A binder for this site on dCMP deaminase from Lactobacillales has to cover the nonpolar side chains of a helix while accommodating the charged and polar groups beside them. Shielding hydrocarbon from water is generally favorable, but a polar group that loses its water needs a new partner.

The target sequence is: MTRPSLDQYFMEIAQLTSSRGTCDRRYVGALVVRDRHIIATGYNGSVSGDVHCDEVGHKIENGHCIRTVHAEQNALIQCAKYGESTEGTIIFVTDFPCLICTKLVIQAGISEIVYGREYGDTDYAKELLKSAGISIRKYQIVD

The starting design, a helical minibinder of 64 residues, is: NDEFSPEELEREKKELKAIIRAFGRNSEAFEEFIELLEEAKTTEELAELVRAFRKEYREYKKKN

Structure prediction before any mutation:
């Protein structure tokens, strides 16, 4: 199986998007793609009007920064804000989604997740995705 | 191995320019990058340009 050039392109853009992130613990970028067209992007960032982690430091709870909105959440909300349906789309994300984001991806009707990196225990999230009929595949990213 | 059609390629170049503009940079290197995007003929060429821009932006952030 050869690596498709479109996966390379979209994952490079997700990585580029992640570099705008404001949480230096982990830079994450996400894209929502319909019919080979990017309809939304997202990166880790504080809510509008709040301070950023790289300005004032992290607010850590259970090993995670809780100050930021996750890349996947921001990408999905962008779709809602600008009137783009998420049903049947593909999400490209630099890091496998946390459990909360996994549930949102399922409820948004995403058909496939392409992810670059994976941290921690993802077994339950993958179980939920399989049960929902959502395809997942890893695309090896190069930093 | 899928490839953008010519029409899709031009559409995605416009989207990519918008994404890059959101970075808020205005420099000679930025304008040079936009010119290279206009000349790209393949998805792989676009992906390589995106990687080059990301690496340059990473160096810019280190200095600023």
């Amino acid at each position: 199986m050869t690596r498709p050039s479109l996966d390379q392109y979209f994952m490079e853009i997700a990585q580029l998007t992640s570099s705008r992130g404001t949480c230096d613990r982990r830079y994450v970028g996400a894209l929502v793609v319909r019919d080979r067209h990017i309809i939304a992007t997202g990166y880790n960032g504080s809510v509008s009007g709040d301070v950023h982690c790289d300005e004032v430091g992290h607010k850590i709870e259970n090993g995670h920064c809780i100050r930021t909105v996750h890349a996947e959440q921001n990408a999905l909300i962008q779709c809602a804000k600008y009137g783009e349906s998420t049903e049947g789309t593909i999400i490209f994300v630099t890091d496998f989604p946390c459990l909360i984001c996994t549930k949102l991806v399922i409820q948004a009707g995403i058909s496939e997740i392409v992810y670059g990196r994976e941290y921690g225990d993802t077994d339950y999230a993958k179980e939920l995705l399989k049960s929902a009929g959502i395809s997942i595949r890893k695309y090896q990213i190069v930093d | 191995n899928d490839e953008f059609s010519p029409e899709e390629l031009e559409r995605e170049k416009k989207e990519l320019k918008a994404i890059i503009r959101a970075f808020g940079r205005n420099s000679e290197a930025f304008e040079e990058f936009i010119e290279l995007l206009e000349e790209a003929k393949t998805t792989e060429e676009l992906a390589e340009l995106v990687r080059a821009f990301r690496k340059e932006y990473r160096e810019y952030k280190k200095k600023n």

Every structure and every effect on binding described here comes from calculation rather than experiment. Each step applies several swaps to the binder and is compared with the running best.

The first step, N1S/F4E/R11K/R54E, alters the binder's N-terminal loop and its first and third helices. In the loop, N1 grazes target S5, and F4 rests on target L6, Y9 and F10. On the first helix, R11 hydrogen-bonds to target H37 and the R36 backbone; on the third, R54 forms a salt bridge with target E12 and lies against Q15 and L16. The set is predicted to be very harmful, and no reliable pose emerges. Plausibly, one new carboxylate faces a nonpolar patch while the other is repelled by target E12.

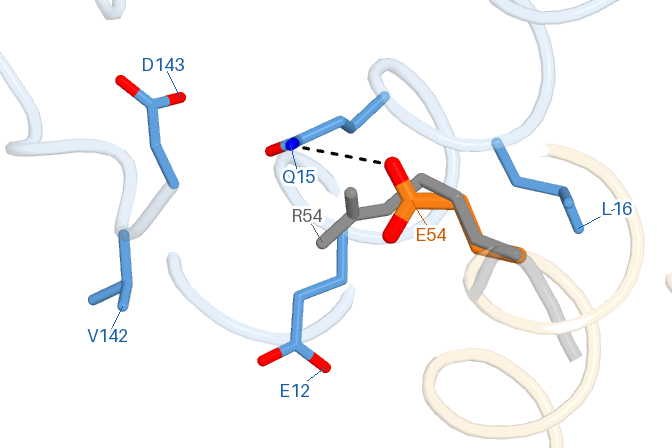
R54E is shown near target E12, Q15 and L16, with the old side chain in gray, the new one in orange and target residues in blue. Each close-up shows one of several predicted models, with close polar atoms joined by dashes; only those that persist from model to model count as bonds in the text.

F4I/E12S/A22W/R54Y replaces the same loop ring and third-helix arginine, along with two first-helix residues: binder E12, which hydrogen-bonds to target H37, and A22, whose backbone bonds to target R20. The calculation strongly disfavors this variant and cannot place it with confidence. Losing aromatic packing and polar contacts together may be responsible.

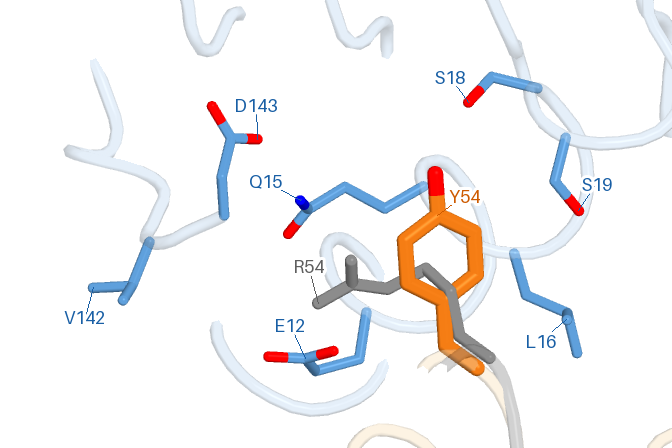
R54Y is laid onto the earlier design's pose beside target E12, Q15, L16 and S19.

In E8Y/R11K/R54S/K61E, the swaps at R11 and R54 are joined by those of E8, the salt-bridge partner of target R36, and K61, which bonds to the backbone of target S19. The change is predicted to be very harmful, leaving the binding mode uncertain. Removing ion pairs on both helices is a likely cause.

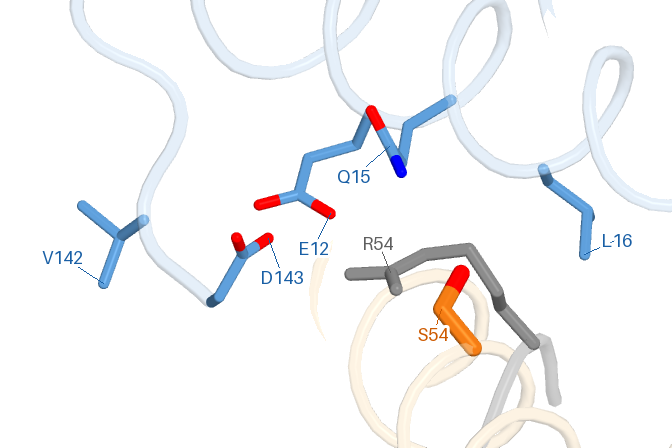
R54S appears with target E12, Q15 and L16.

L9M/V50A changes L9, a first-helix residue with no stable target contact, and V50, which sits on the third helix against target E12, I13 and L16. The pair is predicted to be helpful and becomes the running best. M9 makes no lasting contact either, and A50 only brushes the valine's partners. Binder I19 now reaches target L16 and binder F23 reaches target S19, although F4 leaves target F10 and R11 loses its bond to the target R36 backbone. A smaller residue at 50 may let the helices settle differently, but an indirect effect of M9 cannot be excluded.

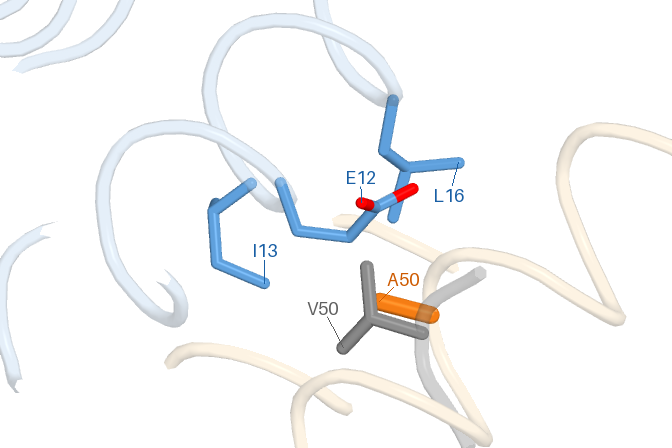
V50A is shown facing target E12, I13 and L16.

On this new background, E3D/F23I/K62R changes E3, whose backbone bonds to target R36; F23, which covers target L16, S19 and R20; and K62, which has no regular partner. The calculation disfavors the result. D3 keeps the backbone bond, but I23 no longer reaches target S19, and binder E12 shifts toward target Y9, losing contacts with H37 and I38. Isoleucine may be too short to stand in for the ring.

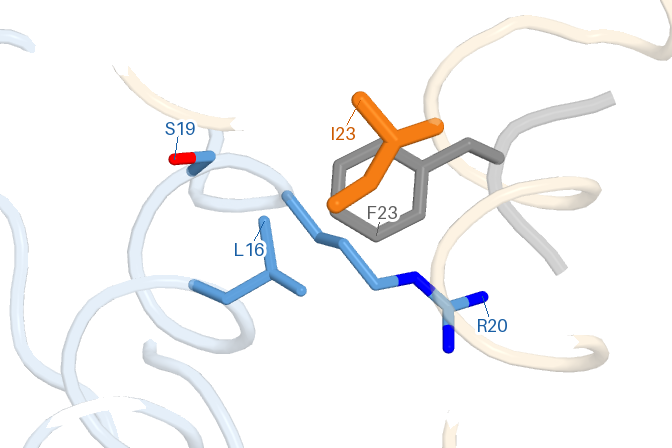
F23I is drawn with target L16, S19 and R20.

D2I/F4Q/A47N/R54T replaces D2, now paired with target R3; F4, now against target L6, Y9 and R36; A47, which touches target Y9; and R54, paired with target E12. It is strongly disfavored, with no dependable model of the complex. The likely cost is the removal of charge pairing while polar amides enter nonpolar contacts.

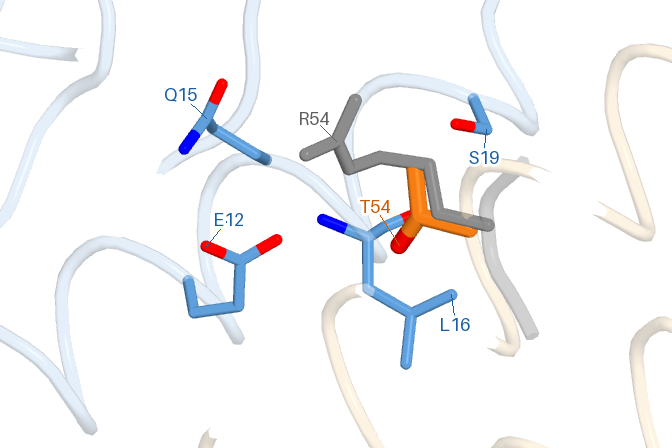
R54T is superposed on the earlier design's pose near target E12, Q15, L16 and S19.

The next step is A22R/A47I/F53V. Beforehand, the A22 backbone bonds to target R20, A47 meets target Y9, and F53 leans on target L16. The swaps are predicted to be harmless but bring no clear gain, and are not kept. R22 retains the backbone bond and adds a hydrogen bond to target T41, I47 spreads over target P4, Q8, Y9 and E12, and V53 still meets target L16. Losses elsewhere, at target H37 and L6, may cancel these additions.

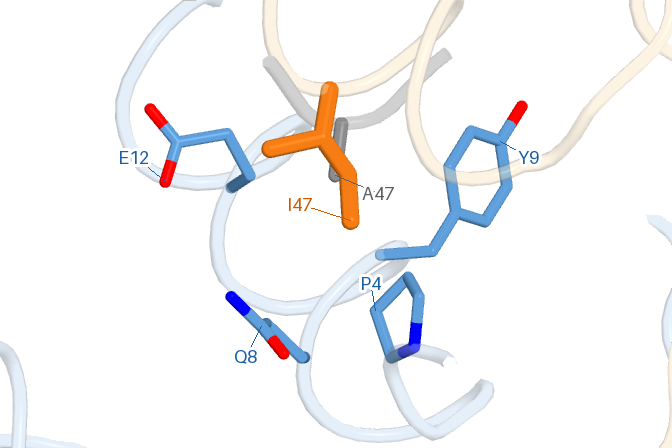
A47I is shown among target P4, Q8, Y9 and E12.

F4L/E8K/T43V/R54A alters F4 and T43, both in contact with target L6, and the salt bridges from E8 to target R36 and from R54 to target E12. The predicted effect is very harmful, and the binder's position is unresolved. K8 would set a positive charge beside target R36, while A54 would offer neither the arginine's reach nor its polar end.

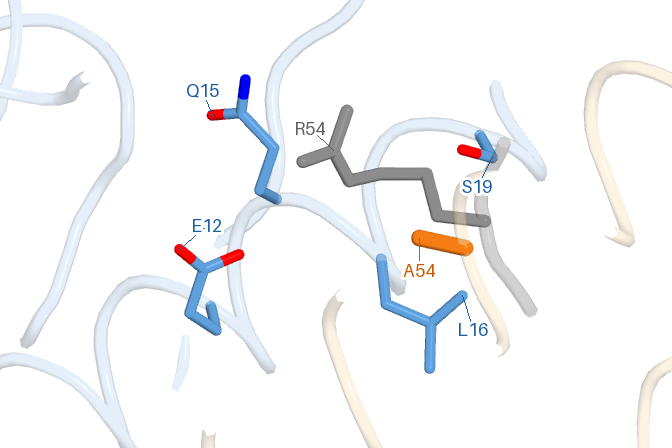
R54A appears beside target E12, Q15, L16 and S19.

F4I/A50L/Y57N replaces the ring on target L6, Y9 and R36, the alanine that skims the target helix, and the tyrosine on target S19. The calculation strongly disfavors it. L50 presses against target Y9, E12 and I13, but I4 and N57 make only glancing contacts, and the backbone bond from binder E3 to target R36 disappears. Extra bulk at 50 seemingly fails to repay the loss of the rings, and may itself hold the helices apart.

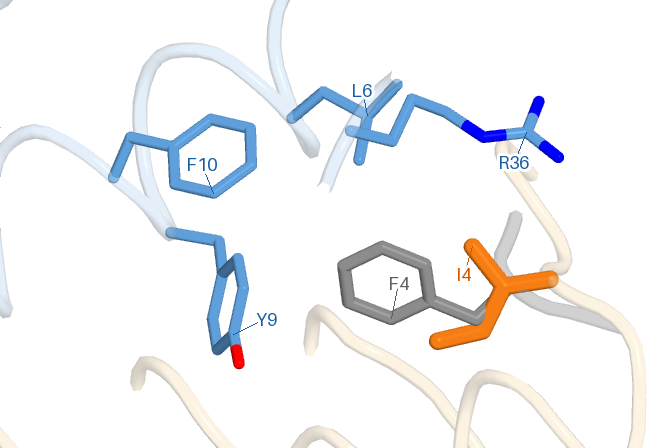
F4I is drawn with target L6, Y9, F10 and R36.

D2E/F4L/E8P is confined to the binder's N-terminal end, where D2 pairs with target R3, E8 pairs with target R36, and F4 lies on target L6, Y9 and R36. This combination is predicted to be very harmful. None of the new residues keeps a stable contact, and binder E3 also lets go of target R36. Proline, which lacks a backbone amide hydrogen, may reshape the start of the helix and displace the loop, although the other swaps could contribute.

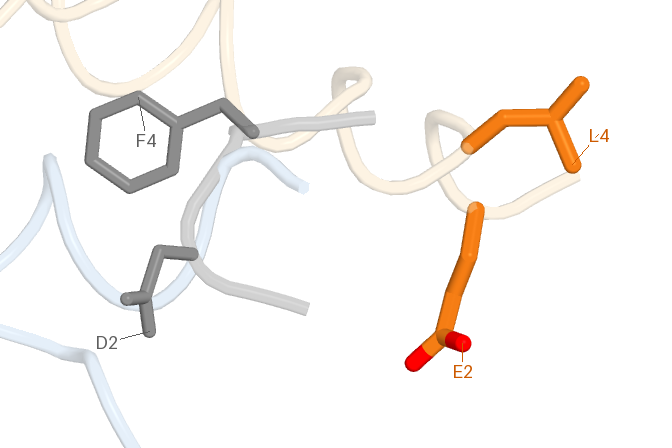
D2E and F4L are shown with the old binder laid onto the new pose, with no target residue close enough to be drawn.

In E12H/L16I/R54Q, the outgoing binder E12 bonds to target H37 and the I38 backbone, binder L16 touches target I13, and R54 pairs with target E12. The calculation is essentially indifferent, so the running best stands. H12 bonds to target Y9 and the R36 backbone, and I16 meets target Y9 as well as I13. Q54 still lies along target Q15 and L16, and hydrogen-bonds to S19 and the Q15 backbone. The salt bridge thus appears dispensable in this setting, perhaps because glutamine preserves the packing and finds other polar partners.

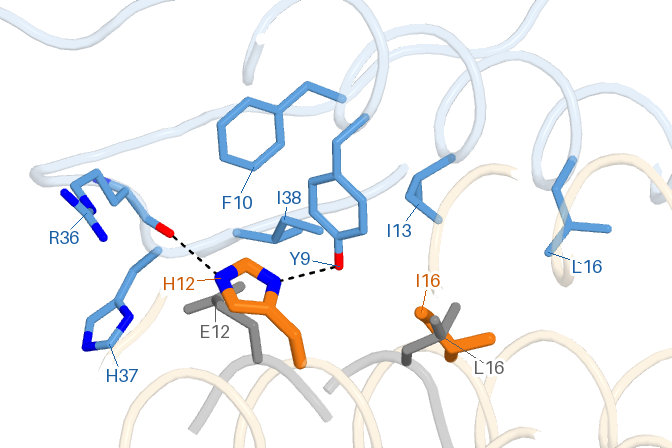
E12H and L16I are shown with target Y9, F10, I13, R36, H37 and I38.

A22G/F23I/F53H/Y57W changes the residues around one end of the target helix: A22 at target R20, F23 across target L16, S19 and R20, F53 on target L16, and Y57 on target S19. It is predicted to be harmful. G22 loses the backbone bond, and binder E12 loses its hold on target H37 and I38, while the other new residues keep their predecessors' partners. Glycine may loosen the helix, and F23I again accompanies a decline, though neither is tested alone.

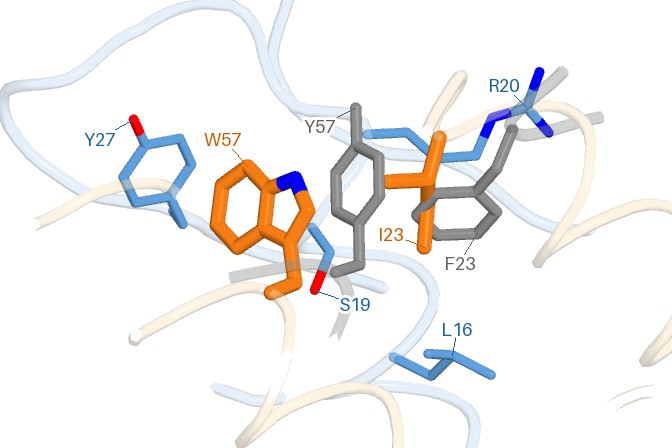
F23I and Y57W appear near target L16, S19, R20 and Y27.

N1D/E12G/E48W removes the glutamate that bonds to target H37 and I38, and also changes N1, which grazes target R36, and E48, which has no steady partner. The set is predicted to be neutral and is not carried forward. D1 and G12 bond through their backbones to target R36 and Y9, respectively, while binder E15 takes over the bonds to target H37 and I38. This substitution by a neighbor may explain the tolerance.

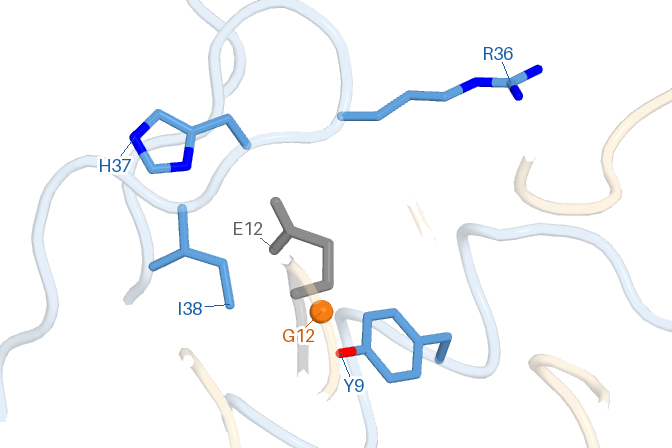
E12G is drawn with target Y9, R36, H37 and I38.

L16I/T43V/E44L/Y57W involves binder L16, on target I13; T43, on target L6; E44, without a stable contact; and Y57, on target S19. The calculation favors the variant, which becomes the running best. I16 adds target Y9, V43 covers target S5, L6 and Y9, L44 brushes target Q8, and W57 bonds to the target S19 backbone. Binder D2 and E12 also gain bonds to target S5 and Y9, respectively. Fuller enclosure of the tyrosine is a plausible reason, but L16I, T43V and Y57W have each appeared in sets that brought no gain, so none earns individual credit.

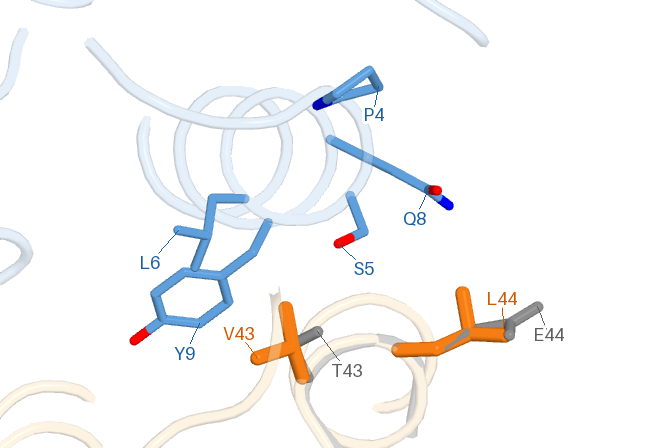
T43V and E44L are shown beside target P4, S5, L6, Q8 and Y9.

S5T/E15V/I20F changes loop residue S5, which lacks a steady contact, and first-helix E15 and I20, which lightly touch target I38 and L16, respectively. These swaps are predicted to be helpful and join the running best. V15 now rests against target I38 and F20 against target L16, T5 skims target R36, and binder A50 settles against target E12. Better nonpolar coverage of the target's isoleucine and leucine probably contributes.

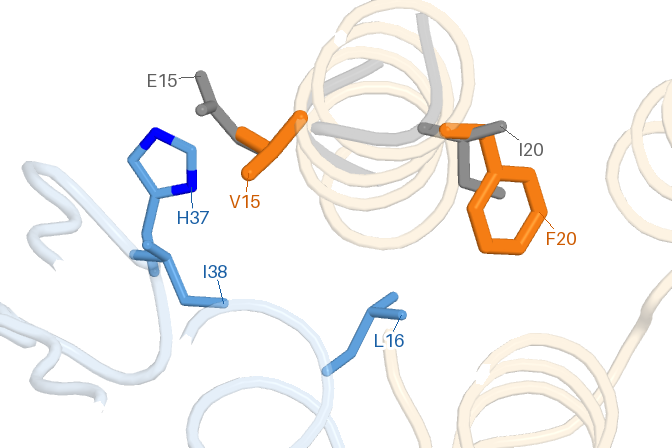
E15V and I20F appear with target L16, H37 and I38.

L46A/A47P/A50M/F53K runs along the third helix, where L46 meets target Y9, A47 meets target Q8, Y9 and E12, A50 meets target E12, and F53 meets target L16. It is strongly disfavored, and no trustworthy pose is found. Proline could distort the helix, methionine could crowd the interface, and the other swaps would sacrifice nonpolar packing.

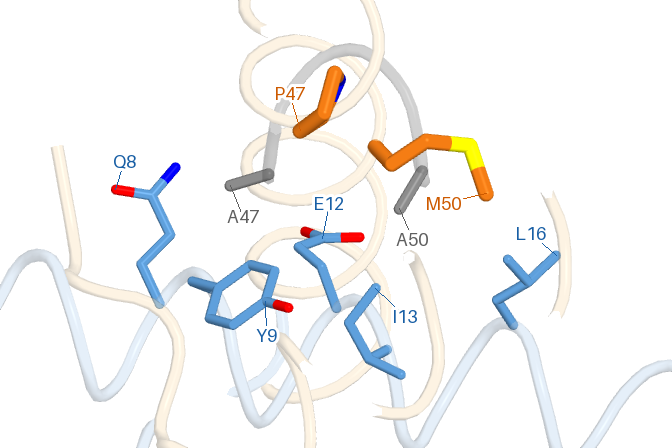
A47P and A50M are laid onto the earlier design's pose near target Q8, Y9, E12, I13 and L16.

D2M/L46N/A50R/R51Y also changes L46 and A50, together with D2, which engages target R3 and S5, and R51, which pairs with target E12 and bonds to the backbone of target V142 and D143. The calculation finds this very harmful and yields no settled arrangement. Lost ion pairs and an arginine forced into a close-packed position are both reasonable explanations.

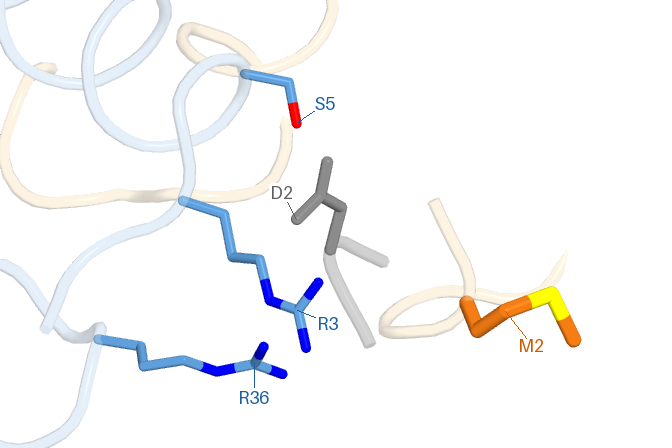
D2M is superposed on the earlier design's pose beside target R3, S5 and R36.

T5D/E12F/V43W/R54T replaces T5, near target R36; binder E12, bonded to target Y9, H37 and I38; V43, on target S5, L6 and Y9; and R54, on target E12, Q15 and L16. The variant is predicted to be very harmful, and its contacts cannot be assigned reliably. The large rings may not fit around target Y9, and threonine probably lacks the reach of arginine or glutamine at 54.

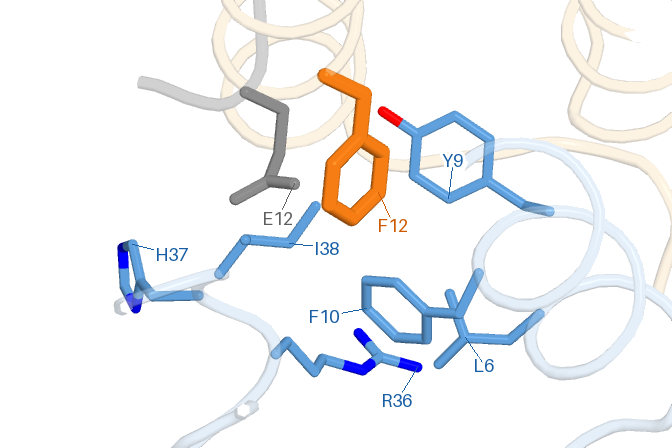
E12F is shown with target Y9, F10, R36, H37 and I38.

The best design overall carries S5T/L9M/E15V/L16I/I20F/T43V/E44L/V50A/Y57W. It is strongly favored over the starting design by the calculation, and its interface is modelled with confidence.

Its sequence is: NDEFTPEEMEREKKVIKAIFRAFGRNSEAFEEFIELLEEAKTVLELAELARAFRKEWREYKKKN

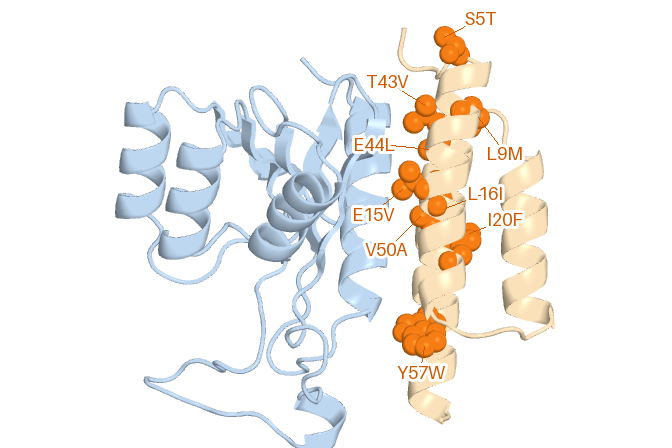
The whole final complex is shown with the target in pale blue, the binder in pale orange and the side chains that differ from the start as orange spheres.

The predictions favor a binder that lays a nonpolar face along target L6, Y9, I13 and L16. Binder F4, I16, V43 and L46 surround target Y9; binder I19, F20, F23 and F53 gather on target L16; and V15 extends the coverage to target I38. Phenylalanine appears preferable at binder positions 4 and 23, and a small side chain at 50, although all such preferences are inferred from combined swaps.

Around this face, the predictions favor complementary polar groups: acids at binder positions 2 and 8 for target R3 and R36, arginine at 51 for target E12 and the C-terminal backbone, and a long polar side chain, arginine or possibly glutamine, at 54. Binder position 12 hydrogen-bonds near target Y9 and H37 but tolerates some variety. The calculations argue against reversing the paired charges, putting polar residues into the nonpolar face, enlarging position 50 and introducing proline into the contacting helices.